Researcher: The target is nitric oxide dioxygenase from Albimonas: MAFDADRIALLRDQLAALRRDAPDAPSEFYHALFRIAPELRPMFRDEDIGGQGAKFMATLGLLVARLSHPEAMHAELVELGRGHAAYGVKPRHFEPMREALIETLRASLGEAFDAESEDAWRALYDRAAAEMIAAPGR

The starting minibinder is: MRRREYFAFERALAELAVRLFLAENDVDDPEIEERARRIFFGELSGEEVERQLAELEELVEERRRR

Co-folded model of the target and the binder:
């Protein structure tokens, strides 16, 4: 599905609300991630968790920003897939993070996070993940 | 998930972030790319990530004024 103007505005507004109203969202994302996928906990050093959360939230912000340029974004994602075949990312790598993201947004945004919101964030995440999964590799 | 597979996944996310950063800022400058890579691939605290990204965004803005 393409991202029409209404969906882009929704994502942009919710990201702004998240940054304004839920400054702990990056750390809450990790709490959710480790609850959903406890096998990931040993792979993170405690001192790395805050940095990984900040990077993840920054990446989401960049994704939302690029939605205003959908043809350019498509070209950027295609080039990423072509250039990073060695990464070989698989669907199972994205599933725990997707669930953790949705849970974090739901908890942080409350009543503002309705079914339409969940669909929009899921579509954004799955679009980005599909490009990384499509890279040649396994 | 194996430890090796997780590191590949983590590095793929970092590469995505760098690519998106350069595209959003319309950057074709190796110094800015190298600094973005140090941030997203590095082992930085959350405060360090935020601070260094803000500094990098200021550098990008300065170079656009030229």
């Amino acid at each position: 599905m393409a991202f029409d103007a209404d969906r882009i505005a929704l994502l942009r507004d919710q990201l702004a609300a998240l940054r304004r109203d839920a400054p702990d969202a990056p750390s809450e994302f990790y709490h959710a991630l480790f609850r959903i996928a406890p096998e990931l906990r040993p792979m993170f050093r405690d001192e790395d968790i805050g940095g990984q959360g900040a990077k993840f939230m920054a990446t989401l912000g960049l994704l939302v920003a690029r939605l205003s340029h959908p043809e350019a974004m498509h070209a950027e994602l295609v080039e990423l897939g072509r250039g990073h075949a060695a990464y070989g990312v698989k669907p199972r790598h994205f599933e725990p993070m997707r669930e953790a993201l949705i849970e974090t947004l739901r908890a942080s945004l409350g009543e503002a996070f309705d079914a339409e919101s969940e669909d929009a964030w899921r579509a954004l995440y799955d679009r980005a993940a599909a490009e990384m999964i499509a890279a040649p590799g396994r | 998930m194996r430890r090796r597979e997780y590191f590949a996944f983590e590095r793929a996310l970092a590469e995505l972030a760098v690519r998106l950063f350069l595209a959003e800022n319309d950057v074709d400058d190796p110094e800015i790319e190298e600094r973005a890579r140090r941030i997203f691939f590095g082992e930085l605290s959350g405060e360090e990530v935020e601070r260094q990204l803000a500094e990098l965004e200021e550098l990008v803005e300065e170079r656009r004024r030229r």

Modeller: Every structure and outcome here is computed; none comes from measurement.

Researcher: What would you expect from Phe9Tyr in the binder?

Modeller: Expect roughly unchanged binding, so the template stays. Phe9, in the first helix, lies against the target's Val89, His93, Phe94 and Met97. Tyrosine trades Phe94 for Met43 and Phe44 and adds a backbone hydrogen bond to Met43, with no apparent net benefit.

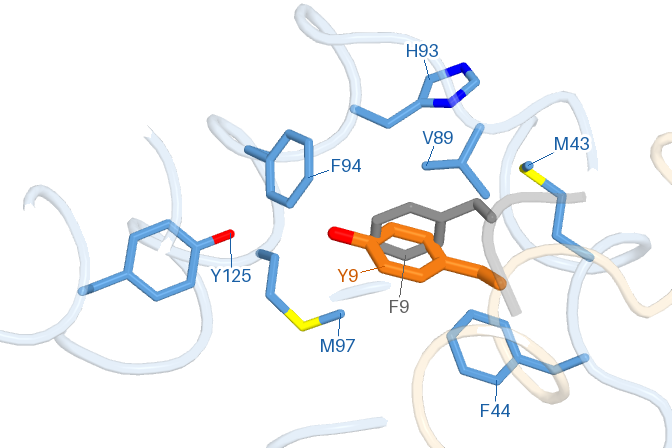
Phe9Tyr near the target's Met43, Phe44, His93 and Met97, with the old side chain gray, the new one orange and target residues blue. Only one of the repeated predictions is pictured each time, with dashes for its possible hydrogen bonds; the text counts only contacts that most of the models share.

Researcher: Should Ala23Leu with Phe40Tyr go into affinity maturation?

Modeller: No; the pair is predicted to undermine binding. Leucine reaches the target's Arg66 and Ala72, where alanine made little contact, and Tyr40 keeps the phenylalanine's contacts with target Lys55 and Ala58. However, the binder's Glu10 loses a hydrogen bond to target Gln52. Neither edit can be blamed individually.

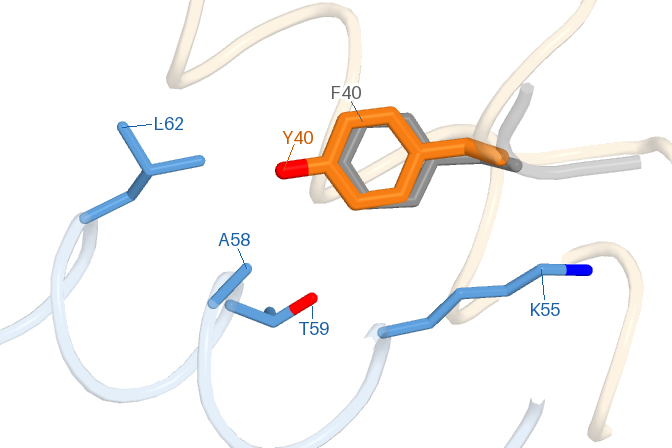
Phe40Tyr beside the target's Lys55, Ala58 and Leu62.

Researcher: Is Leu20Met with Glu43Gln an improvement or a regression?

Modeller: Neither; it is predicted to match the template. Met20 keeps leucine's contacts with the target's Leu62 and Leu63 and extends to Arg66 and Glu76. In the binder's loop, Gln43 gives up a salt bridge to target Arg45 but removes a like charge near Asp48, so the effects may cancel.

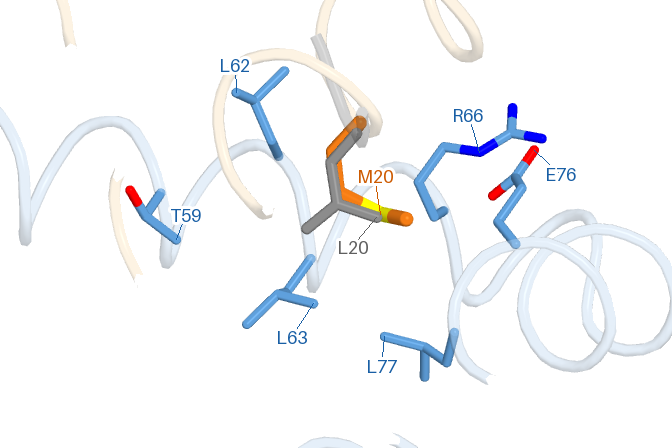
Leu20Met among the target's Leu62, Leu63, Arg66 and Glu76.

Researcher: In which direction does Phe9Met push binding?

Modeller: Upward, in the predictions, and this mutant becomes the template. Methionine retains the target's Val89, His93 and Met97, swaps Phe94 for Met43 and Phe44, and gains a backbone hydrogen bond to Met43. Tyrosine did the same without benefit, so I infer that a flexible chain fits this largely hydrophobic pocket better than a ring.

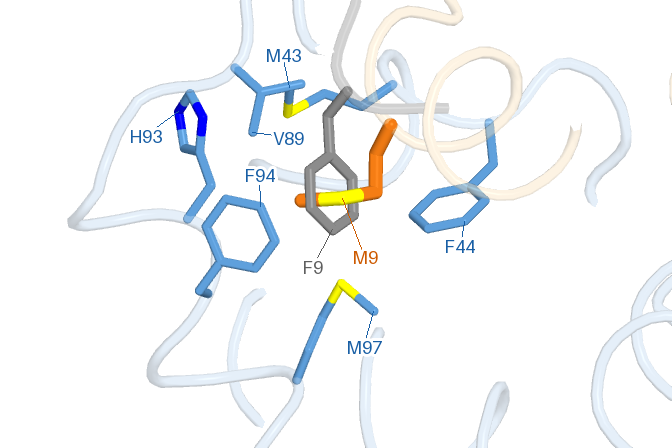
Phe9Met among the target's Met43, Phe44, Val89, His93 and Met97.

Researcher: Do Glu5Met and Leu16Ile make this a better binder?

Modeller: No, a worse one by prediction. Met5 cannot form the glutamate's salt bridge to target Lys90, while Ile16 keeps target Leu80 but exchanges Thr59 for Met132. The lost charge or isoleucine's branching within a helix could be responsible.

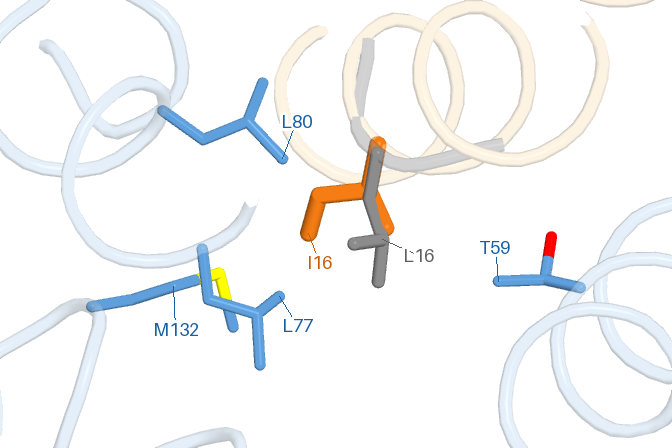
Leu16Ile near the target's Thr59, Leu80 and Met132.

Researcher: Does the binder bind better with Ala23Trp?

Modeller: No, predicted binding is far worse. Alanine only grazes the target's Arg66 and Glu76, whereas tryptophan meets Arg66, His69 and Ala72. The binder's Arg19, a helical turn away, loses target Leu80, suggesting that the bulk disturbs how the helix sits.

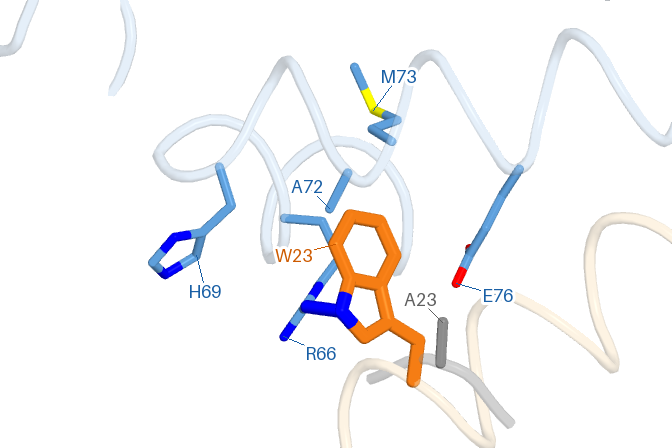
Ala23Trp beside the target's Arg66, His69 and Ala72.

Researcher: What would you expect from Glu15Ile with Phe40Tyr?

Modeller: Expect much weaker binding. In the template, Glu15 rests on the target's Leu80 and Ala85, and Phe40 on Lys55 and Ala58. The mutant has no reliable placement, so its contacts cannot explain the loss. Both mutants containing Tyr40 fare poorly, but neither isolates it.

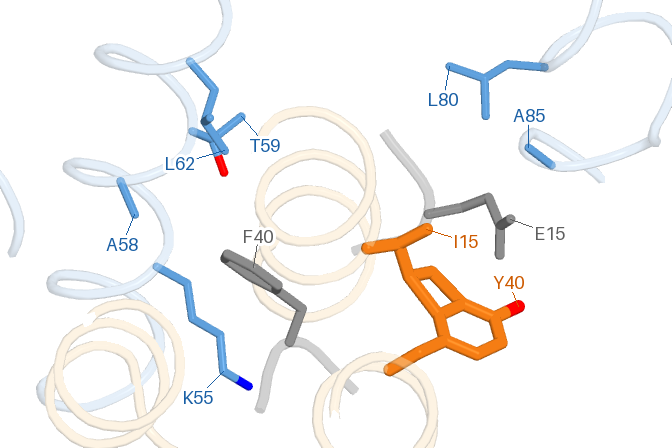
Phe40Tyr and Glu15Ile laid onto the earlier design's pose, near the target's Lys55, Ala58, Leu80 and Ala85.

Researcher: Should Gly42Tyr go into affinity maturation?

Modeller: It is optional; predicted binding seems unaffected. This loop position hydrogen-bonds to the target's Lys55 through its backbone. Tyrosine preserves that bond, and its ring finds no new partner.

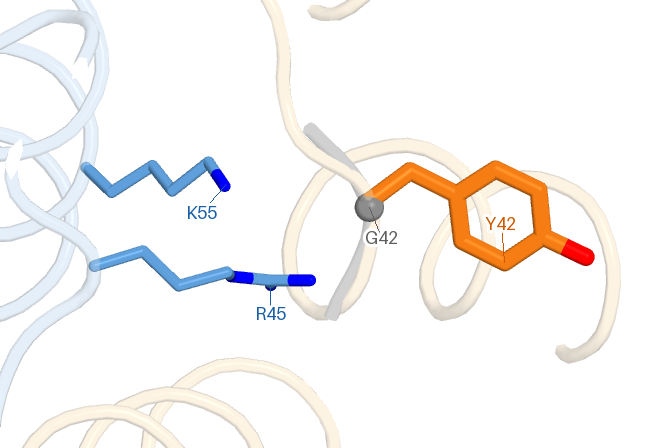
Gly42Tyr near the target's Arg45 and Lys55.

Researcher: Is Glu10Arg an improvement or a regression?

Modeller: Neither; the prediction is on par with the template. Glutamate forms a salt bridge with the target's Arg45 and hydrogen bonds with Met43, Arg45 and Gln52, while arginine merely touches Gln52. New contacts from the binder's Met1 and Glu5 to target His93 may compensate for that surprisingly harmless loss.

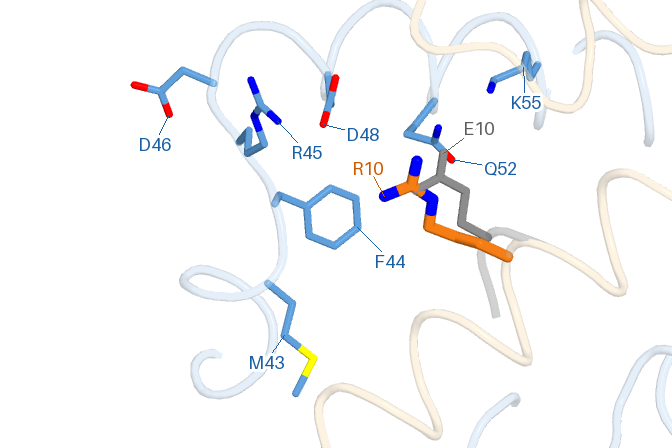
Glu10Arg near the target's Met43, Phe44, Arg45 and Gln52.

Researcher: In which direction do Ala17Tyr and Phe21Ile push binding?

Modeller: Sharply downward, as modelled. Ala17 sits against the target's Thr59 and Phe21 against Leu62, and the mutant cannot be placed with confidence. Tyrosine may crowd a tight spot, or isoleucine may cover the leucine less well.

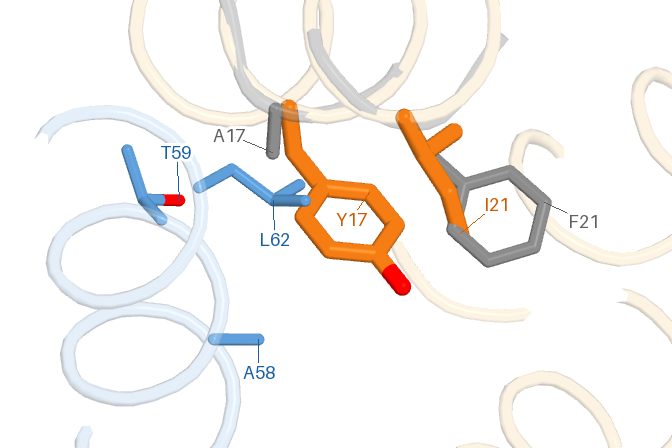
Ala17Tyr and Phe21Ile by the target's Ala58, Thr59 and Leu62.

Researcher: Do Glu15Leu and Ala23Phe make this a better binder?

Modeller: No, a worse one in the predictions. Leu15 keeps the target's Leu80 but loses Ala85. Phe23 reaches past alanine's position to target His69, Ala72 and Met73, while the binder's neighboring Glu24 loses its salt bridge to Arg66. That fits the idea that bulk at 23 is disruptive, though Leu15 may contribute.

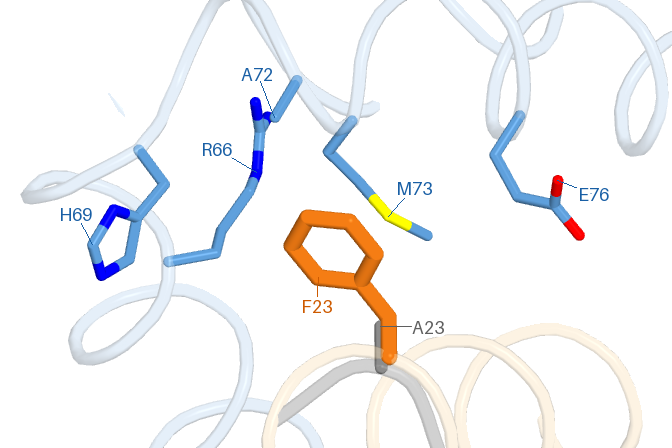
Ala23Phe beside the target's Arg66, His69, Ala72 and Met73.

Researcher: Does the binder bind better with Arg4Met and Leu20Gln?

Modeller: No, it is predicted to bind far worse. Arg4 touches the target's Tyr87, and Leu20 covers Leu62 and Leu63; the mutant's placement is too uncertain to read. A polar amide against those leucines is a plausible cause, since greasy methionine was tolerated there, but the edits are not separated.

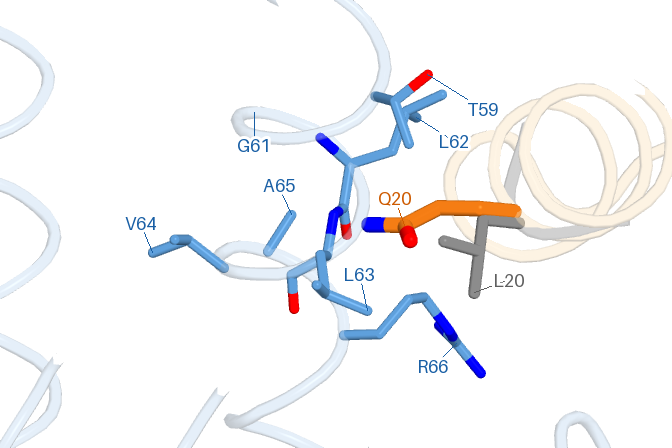
Leu20Gln laid onto the earlier design's pose, near the target's Leu62, Leu63 and Arg66.

Researcher: What would you expect from Glu43Pro?

Modeller: Expect about the same binding. Proline abandons the salt bridge to the target's Arg45 and hardly reaches it or Asp48. That ion pair appears dispensable.

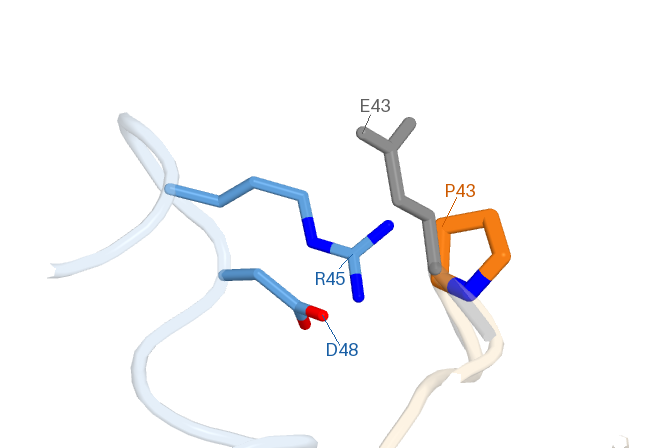
Glu43Pro near the target's Arg45 and Asp48.

Researcher: Should Phe41Leu go into affinity maturation?

Modeller: No; it is predicted to weaken binding. Phe41, in the second helix, makes a backbone hydrogen bond to the target's Arg45, which disappears with leucine. The binder's first helix also loses contacts with target Thr59, Leu62 and Leu80, so the ring may help hold the helices in position.

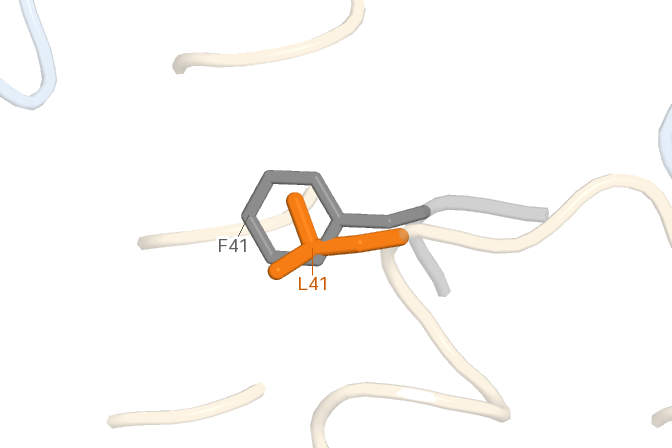
Phe41Leu, with no target residue close enough to be drawn.

Researcher: Is Ala12Phe with Gly46Ala an improvement or a regression?

Modeller: A predicted improvement, and it becomes the template. Ala12 touches only the target's Ala86, whereas phenylalanine reaches Leu80, His84, Tyr87, Val89, Phe94 and Met132. Ala46 firms up a faint contact with target Gly50 and may stabilize the binder's third helix. Filling the hydrophobic pocket looks like the larger contribution, but neither edit appears alone.

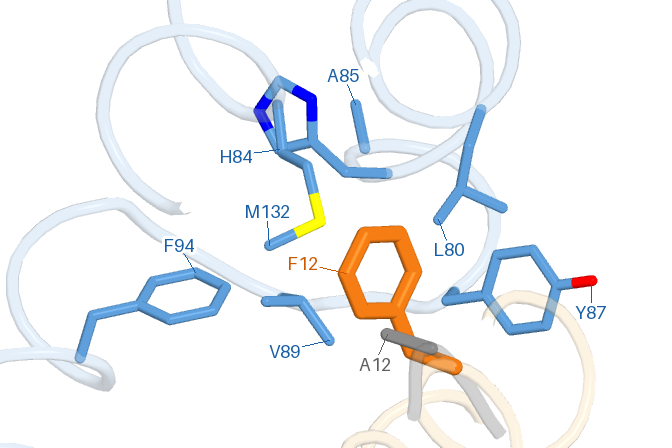
Ala12Phe among the target's Leu80, His84, Tyr87, Val89, Phe94 and Met132.

Researcher: In which direction do Glu43Phe and Leu53Tyr push binding?

Modeller: Nowhere; predicted binding stays put. Phe43 lies against the target's Arg45 without the former salt bridge, and Tyr53 makes fuller contact with target Ala58 than leucine does. Together the rings bring no evident gain.

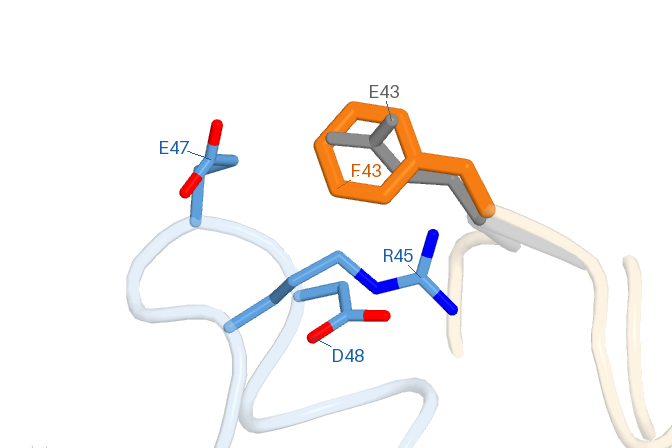
Glu43Phe near the target's Arg45, Glu47 and Asp48.

Researcher: Does Arg4Asp make this a better binder?

Modeller: Yes, by prediction, and it becomes the template. Both side chains only skim the target's loop around Tyr87, so direct contacts don't explain it. Elsewhere, the binder's Glu5 gains a salt bridge to target Arg92, and Glu10 a hydrogen bond to Gln52. An acid may better suit the target's nearby Lys90 and Arg92, or the start of the binder's helix.

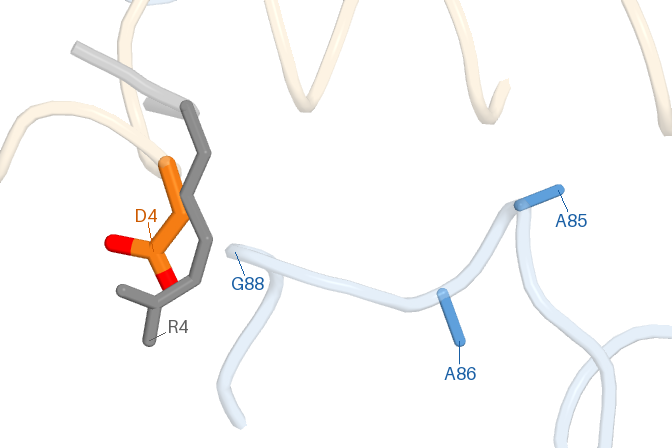
Arg4Asp near the target's Ala85, Ala86 and Gly88.

Researcher: Does the binder bind better with Leu44His?

Modeller: No, predicted binding is worse, so the template stays. Both residues at this loop position merely brush the target's Gly51. The binder's distant Glu5 loses its salt bridge to target Arg92, hinting at an indirect shift, but local contacts offer no explanation.

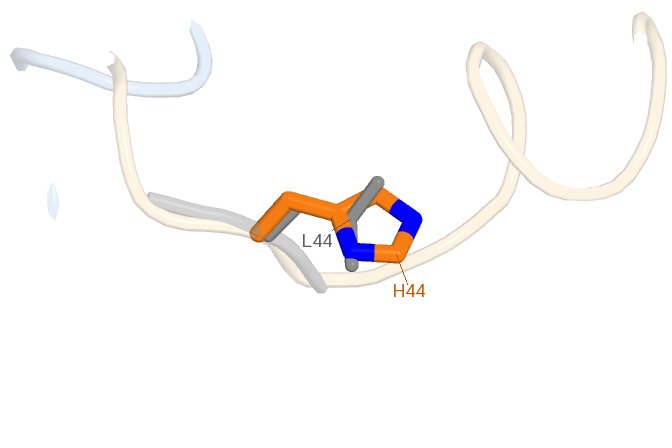
Leu44His, with no target residue near enough to be shown.

Researcher: Which design is best overall?

Modeller: The one carrying Phe9Met, Ala12Phe, Gly46Ala and Arg4Asp, predicted to bind far better than the start, with a confidently modelled interface: MRRDEYFAMERFLAELAVRLFLAENDVDDPEIEERARRIFFGELSAEEVERQLAELEELVEERRRR

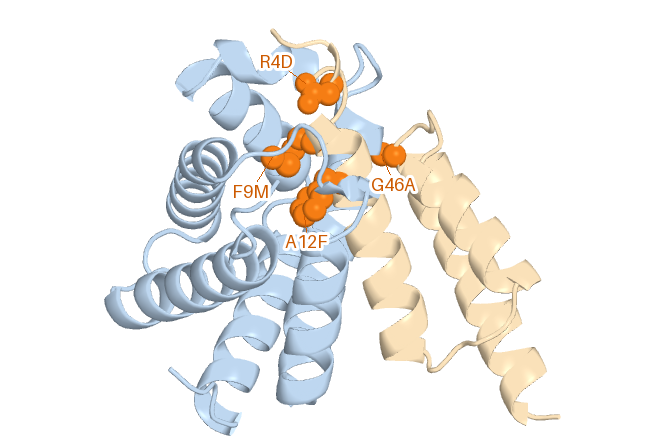
The final complex, with the target pale blue, the binder pale orange and the side chains that differ from the start as orange spheres.

Researcher: What does this target want from a binder?

Modeller: The predictions favor a hydrophobic face along the binder's first helix. Flexible Met9 sits among the target's Met43, Phe44 and Met97, and aromatic Phe12 among Leu80, Val89, Phe94 and Met132. The binder's Leu13 and Leu16 continue that face, and its Leu20 and Phe21 cover target Leu62.

Around this core, they favor acids at binder positions 4, 5 and 24, the last two pairing with target Arg92 and Arg66. The binder's Phe40, Phe41 and Leu44 are best retained, and small Ala46 fits against target Gly50. Binder positions 10, 42 and 43 tolerate the changes tried.

The clearest thing to avoid is bulk at binder position 23. On the weaker evidence of paired edits, the predictions also disfavor a polar residue at 20, a large one at 17, a smaller one at 21, branched hydrophobic residues at 15 and tyrosine at 40.